Side chains at the interface of a minibinder and a Streptomyces LexA domain protein

The surface we are looking at is the face of a helix, where glutamates lie beside small and nonpolar residues, together with a neighboring patch of leucines and an arginine-bearing N-terminal loop. It belongs to our target, a LexA repressor DNA-binding domain-containing protein from Streptomyces.

Here is the target: MSRRATGLSLRQEAVLSVVGEWIAEHGEGPSIRWIGARVGLSSTSSVAYQLGRLEELGLISRTGRRWQTCRFHP

And here is the starting binder, 73 residues with a leading loop and two helices: SDEENVGIFDPERIRRLGARFRRRMRERLERAMASSSPEERERQRRMYRRFMEWLRGIMRRLFELAEAQRAAQ

A model of the two together, with the target as the first chain:
């Protein structure tokens, strides 16, 4: 049974926000550990899950080992 | 019986999210430009353009999802 919400949860919005802020400041994606600390998720598995959900929705993507390549093309 | 967050793909919420991202990014760029070397300023302008292109893609995708969600209702 799928429990995937059809919209962004507050946690997913928070993750997307901190990713965007980090990219704006640093030009590359943040680490999973940094994201977790910023949004109050205690484990990297939880952060990875949220990132996977966002990637499934097409809102972010991964290049190599970092989540820095949120879709840059129009 | 789920009472998880639903309907965050509301177009009005999506617009407000985008506006928050744009405003915060502009403010951050202005602060960074005021205190940075010429080389760092150029880097930050490039990153700002990449961020805005990224944000435009995010907004487009969110509106697509919102439309698909409403069509399924």
């Amino acid at each position: 049974m799928s429990r995937r919400a059809t919209g962004l949860s507050l946690r997913q919005e928070a993750v997307l926000s901190v990713v965007g802020e980090w990219i704006a400041e640093h030009g590359e994606g943040p680490s999973i550990r940094w994201i977790g600390a910023r949004v109050g998720l205690s484990s990297t598995s939880s952060v990875a899950y949220q990132l996977g959900r966002l990637e499934e929705l097409g809102l972010i993507s991964r290049t190599g080992r970092r989540w820095q390549t949120c879709r840059f093309h129009p | 019986s789920d009472e998880e967050n639903v309907g965050i793909f509301d177009p009005e919420r999506i617009r407000r999210l985008g506006a928050r991202f744009r405003r915060r990014m502009r403010e951050r760029l202005e602060r960074a430009m005021a205190s940075s070397s010429p080389e760092e300023r150029e880097r930050q302008r490039r990153m700002y353009r990449r961020f805005m292109e990224w944000l435009r893609g995010i907004m487009r995708r969110l509106f697509e999802l919102a439309e698909a969600q409403r069509a399924a209702q």

Each candidate makes one mutation in the template, meaning the best design so far, and is compared with it. All structures and outcomes here are computed predictions, plausible but not verified by measurement.

Candidate 1. The mutation p.Arg61Met is predicted to destabilize the complex. From the binder's second helix, arginine hydrogen-bonds to the backbone of target Leu57 and rests against Leu59. With methionine, the binder cannot be placed reliably. Methionine is long but has no side-chain donor, so the missing bond is a likely cause.

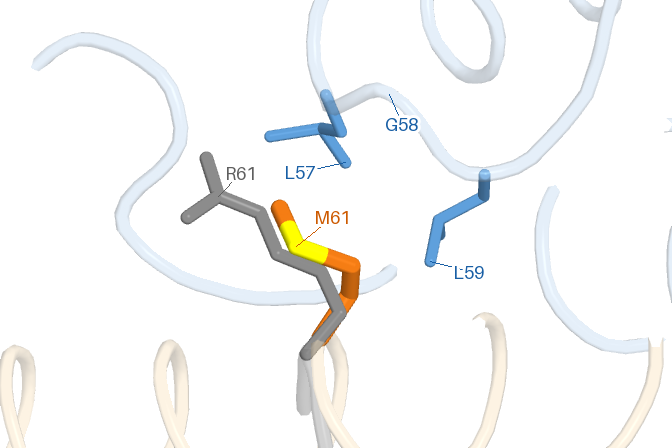
Binder mutation p.Arg61Met, with the old side chain gray, the new one orange, and target Leu57, Gly58 and Leu59 blue. Here and below, any dashes link polar atoms that lie close in one sampled model; the discussion ignores those that don't recur across predictions.

Candidate 2. In the binder's leading loop, p.Phe9Met makes no appreciable difference in silico. The ring touches target Thr6, Gly7, Leu8 and Leu57, while methionine keeps only Gly7. Apparently a flexible hydrophobic chain can stand in, but the template retains phenylalanine.

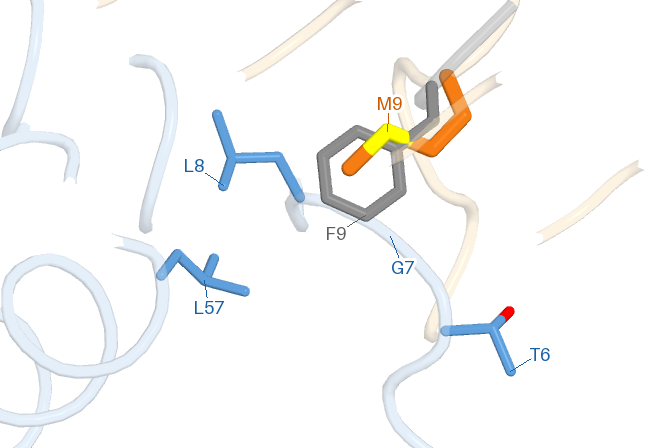
Mutation p.Phe9Met beside target Thr6, Gly7, Leu8 and Leu57.

Candidate 3. On the second helix, p.Arg60Leu is favored by the calculation and enters the template. Neither side chain makes lasting contact with the target, and binder Arg50 loses its packing against target Phe72. The contacts do not explain the gain.

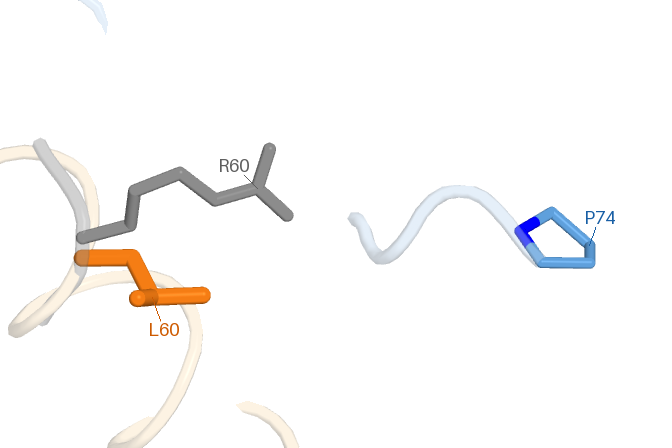
Mutation p.Arg60Leu with target Pro74.

Candidate 4. On the first helix, p.Phe21Ser underperforms in silico. Phenylalanine covers target Leu16 and Ser17, whereas serine only grazes Ser17. The binder shifts: its Arg13 gains bonds to target Glu13 and the Leu8 backbone, and its Arg24 loses a hydrogen bond to target Ser17. The new polar contacts probably cannot replace the ring's packing.

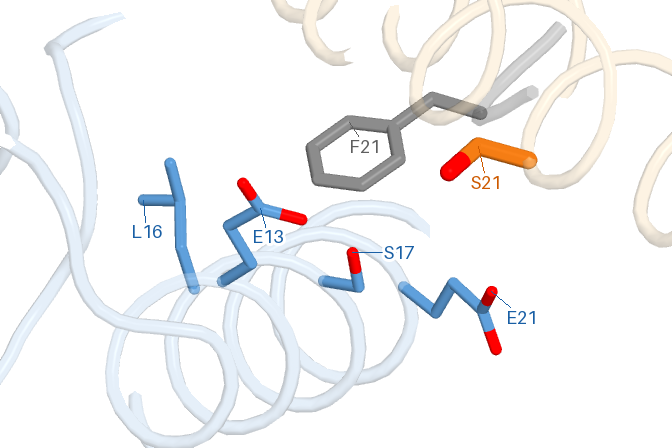
Mutation p.Phe21Ser beside target Glu13, Leu16, Ser17 and Glu21.

Candidate 5. The calculation disfavors p.Arg50Phe. This second-helix arginine lies against target Ala24 and hydrogen-bonds to its backbone; phenylalanine meets target Ile23 instead. The binder moves, gaining some contacts but separating its Leu17 and Arg20 from target Glu13. Perhaps the rigid ring fits only at a cost elsewhere.

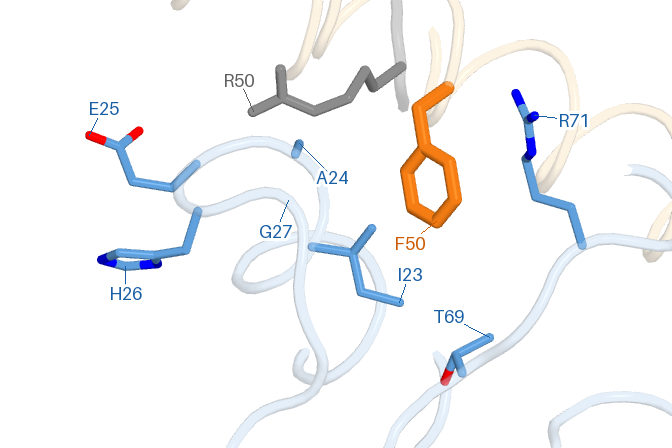
Mutation p.Arg50Phe near target Ile23, Ala24, Glu25 and His26.

Candidate 6. Back in the loop, p.Phe9Thr is predicted to destabilize the complex. Threonine keeps target Gly7 but gives up Thr6 and Leu57. The binder repositions, bringing its Ile8 onto target Leu8 and Glu13, while its Arg24 and Arg50 lose hydrogen bonds. Since methionine also keeps only Gly7, the trouble may be threonine's short, branched, polar side chain.

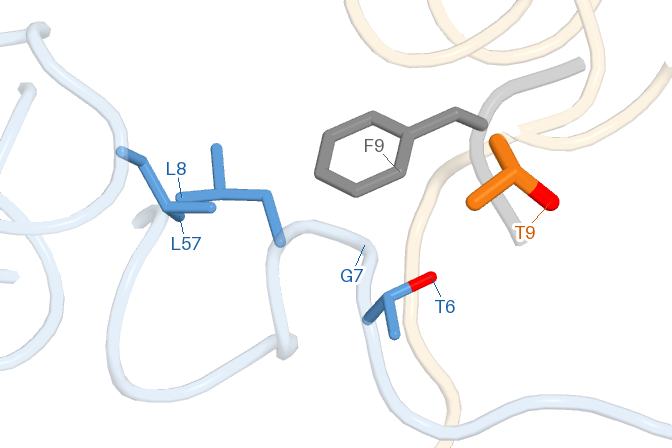
Mutation p.Phe9Thr beside target Thr6, Gly7, Leu8 and Leu57.

Candidate 7. Near the end of the second helix, p.Gln69Met is disfavored by the calculation. Glutamine hydrogen-bonds to target Thr6, while methionine leans on target Ala5. That nonpolar contact seems a poor exchange for the amide's bond.

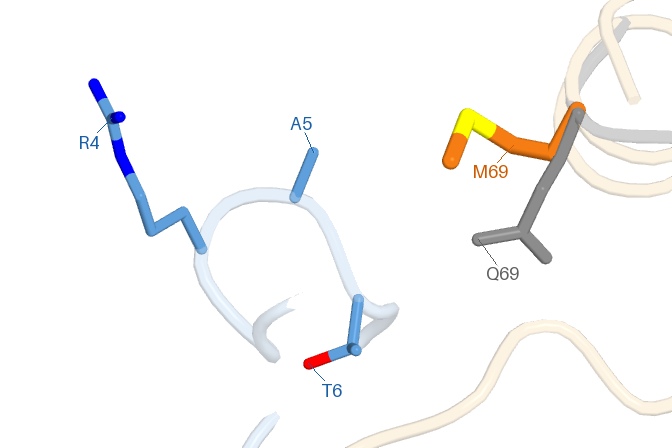
Mutation p.Gln69Met with target Arg4, Ala5 and Thr6.

Candidate 8. With p.Trp54Phe, the design outperforms the template in silico and replaces it. Tryptophan, midway along the second helix, contacts target Leu16 and Gly20 and hydrogen-bonds to Thr69. Phenylalanine keeps Leu16 and Gly20 and lets go of Thr69. We can infer that the smaller ring suits this nonpolar spot, and that the bond is dispensable.

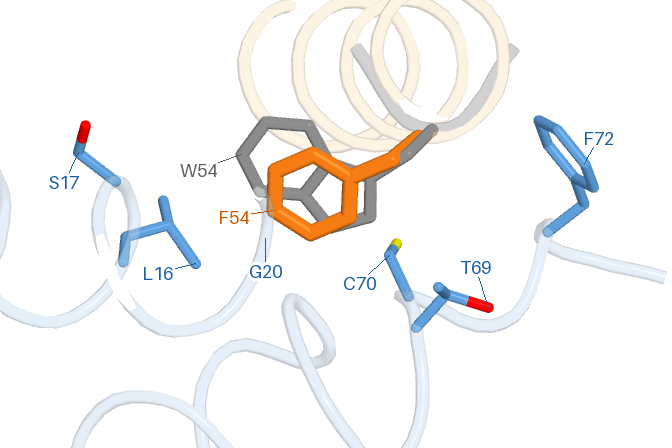
Mutation p.Trp54Phe among target Leu16, Gly20, Thr69 and Phe72.

Candidate 9. The calculation strongly disfavors p.Arg61Thr. Where arginine engages the target's Leu57 backbone and Leu59, threonine leaves us without a trustworthy arrangement of the complex. Its hydroxyl can donate a hydrogen bond, but probably cannot reach far enough.

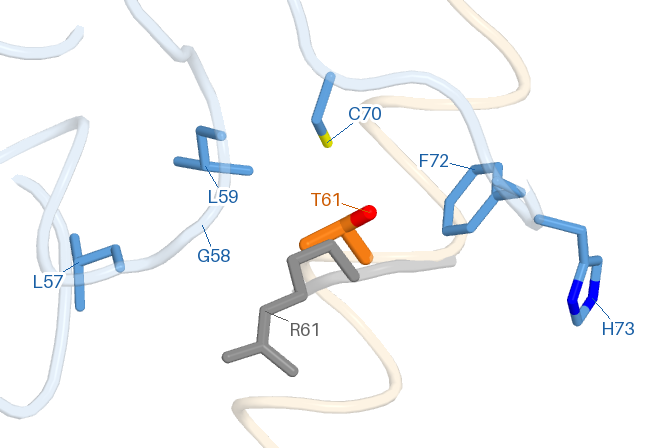
Mutation p.Arg61Thr near target Leu57, Gly58 and Leu59.

Candidate 10. On the first helix, p.Met25Tyr leaves predicted stability about the same. Methionine lies against target Glu21, and tyrosine against target Ala24. This looks like an even trade, and methionine stays.

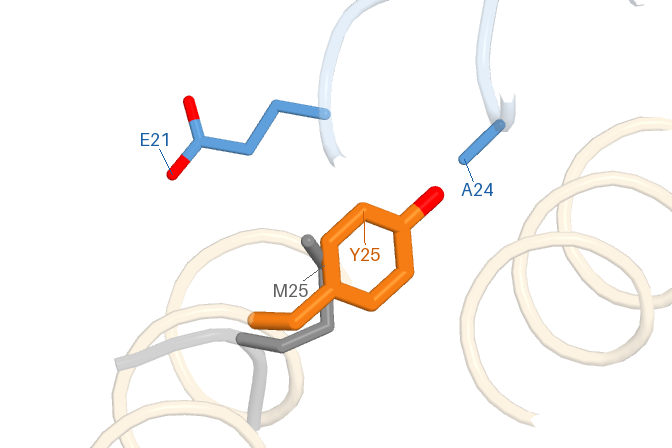
Mutation p.Met25Tyr with target Glu21 and Ala24.

Candidate 11. The mutation p.Arg61Asp is predicted to destabilize the complex severely. Again, no dependable binding geometry emerges. Aspartate is short and negative, ill suited to the backbone carbonyl of target Leu57 or to covering Leu59. Taken together, the substitutions here suggest a need for both length and a donor.

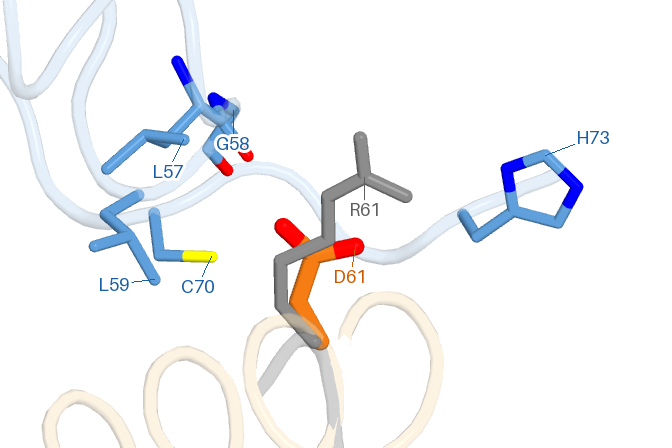
The p.Arg61Asp variant laid onto the template's pose, near target Leu57, Gly58 and Leu59.

Candidate 12. Early in the first helix, p.Arg13Gly is strongly favored by the calculation, and we carry it forward. Arginine has no persistent target partner in the template, and glycine merely brushes target Arg4, Ala5 and Thr6. But look nearby: binder Asp2 gains a salt bridge to target Arg3 and a hydrogen bond to the Leu10 backbone, and binder Asp10 pairs with target Arg4. Binder Phe9 and Leu62 give up some packing. Removing a bulky positive side chain plausibly lets the target's positive loop settle against the binder.

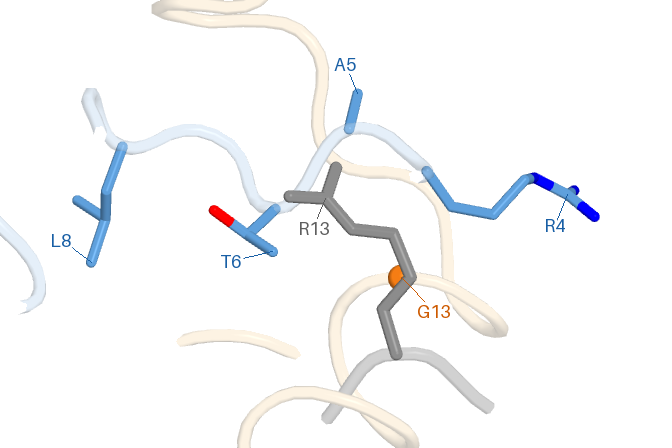
Mutation p.Arg13Gly beside target Arg4, Ala5, Thr6 and Leu8.

Candidate 13. In the leading loop, p.Asn5Ile underperforms in silico. Its contact moves from target Ala5 to Arg3, and binder Asp10 gains a backbone hydrogen bond with target Ala5. These changes offer no clear explanation, though a branched hydrophobic residue may suit such polar surroundings poorly.

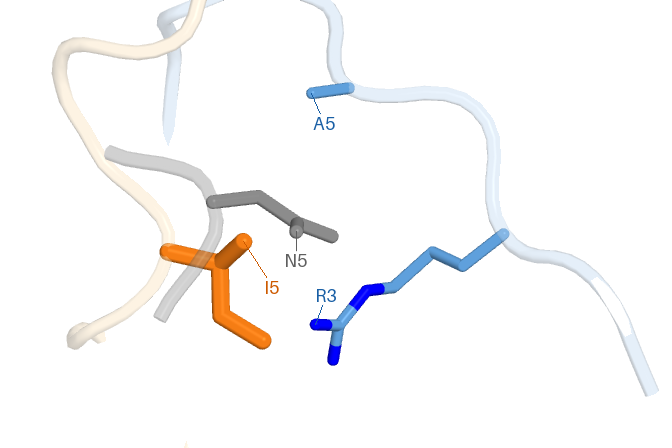
Mutation p.Asn5Ile with target Arg3 and Ala5.

Candidate 14. The calculation is essentially indifferent to p.Arg50Ile, so arginine stays. Isoleucine still touches target Ala24 but forfeits the hydrogen bonds to the Ala24 and Glu25 backbones, and binder Phe51 also loses contact with Ala24. Those bonds appear optional, which points to shape as phenylalanine's earlier problem here.

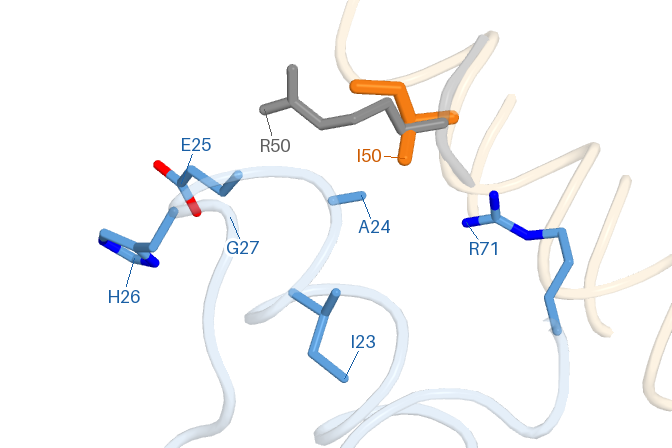
Mutation p.Arg50Ile near target Ile23, Ala24, Glu25 and His26.

Candidate 15. On the second helix, p.Ile58Ala roughly matches the template in silico and is not adopted. Isoleucine sits against target Leu16 and Leu59, while alanine scarcely reaches Leu59. That packing seems to contribute less than its appearance suggests.

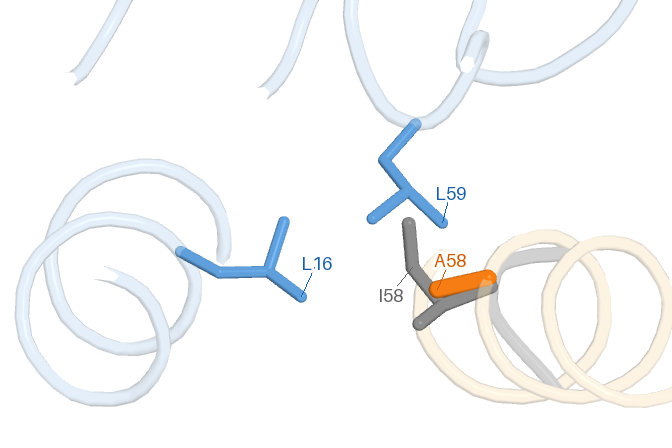
Mutation p.Ile58Ala with target Leu16 and Leu59.

Candidate 16. On the first helix, p.Leu17Thr is predicted to destabilize the complex greatly. Leucine spans target Thr6 and Glu13; threonine keeps only Glu13, adding a hydrogen bond. Despite some new packing elsewhere, binder Asp2 loses its hold on target Arg3 and Leu10. Leucine's nonpolar bulk may help keep the two N-terminal loops together.

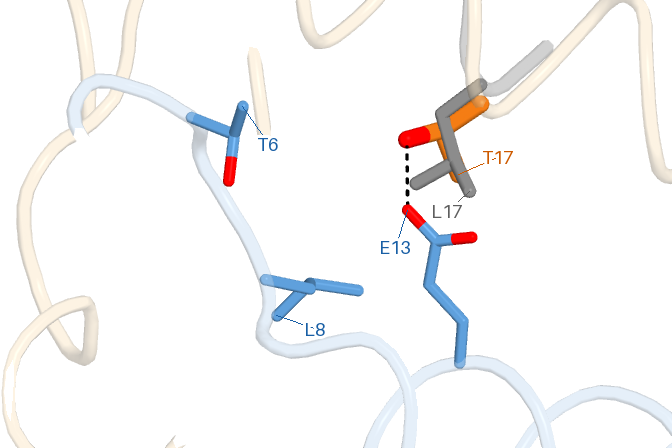
Mutation p.Leu17Thr beside target Thr6, Leu8 and Glu13.

Candidate 17. At the start of the first helix, p.Glu12Trp underperforms by a wide margin in silico. Glutamate lies against target Arg4, whereas tryptophan meets Ala5 and Thr6. Binder Leu62 regains target Leu8, but binder Asp2 parts from target Arg3, Ser9 and Leu10. Replacing an acid with a large ring probably disturbs the seating of this basic loop.

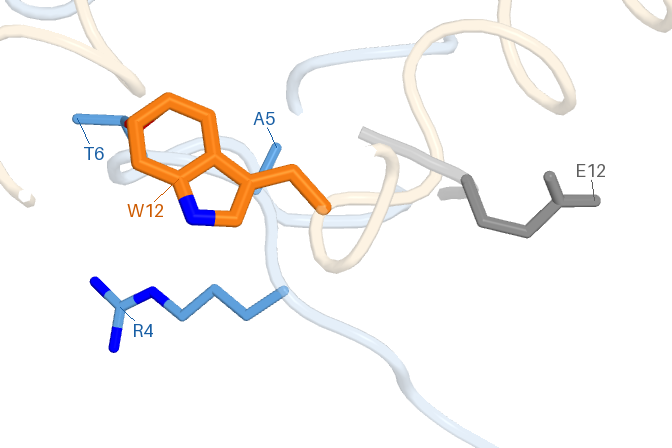
Mutation p.Glu12Trp, with the old binder laid onto the new pose, beside target Arg4, Ala5 and Thr6.

The best design overall is therefore candidate 12, which combines p.Arg13Gly, p.Trp54Phe and p.Arg60Leu. It far outperforms the start in silico, and its interface is predicted with confidence.

Here is its sequence: SDEENVGIFDPEGIRRLGARFRRRMRERLERAMASSSPEERERQRRMYRRFMEFLRGIMLRLFELAEAQRAAQ

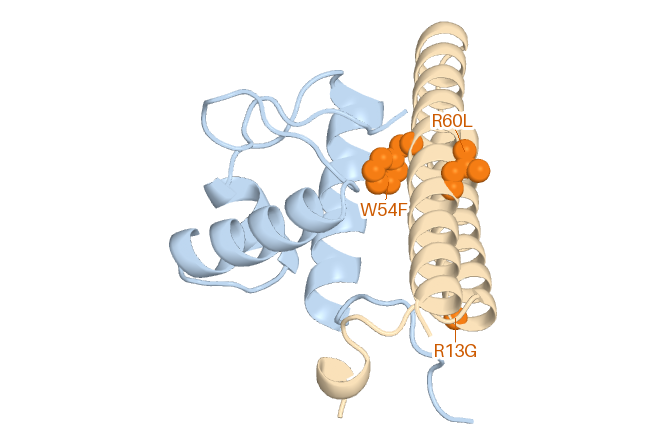
The whole final complex, with the target pale blue, the binder pale orange, and side chains that differ from the start as orange spheres.

So what does this target want from a binder? The predictions favor a nonpolar center, with binder Leu17 against target Thr6 and Glu13, and binder Phe21 and Phe54 around target Leu16. Beside it, they favor the long donor side chain of binder Arg61, reaching the backbone of target Leu57. At the target's basic loop, they favor room and complementary charge: glycine at binder position 13, with Asp2, Asp10 and Glu12 nearby. Binder Arg20, Arg24 and Arg28 pair with the target's glutamates in the model, though no candidate tests them.

The calculation also prefers polar amides at binder positions 5 and 69 and, for unclear reasons, leucine at 60. It tolerates methionine at 9, tyrosine at 25, isoleucine at 50 and alanine at 58. What it tells us to avoid in the binder is replacing Arg61, placing small polar residues at 9, 17 or 21, and introducing bulky rings at 12 or 50.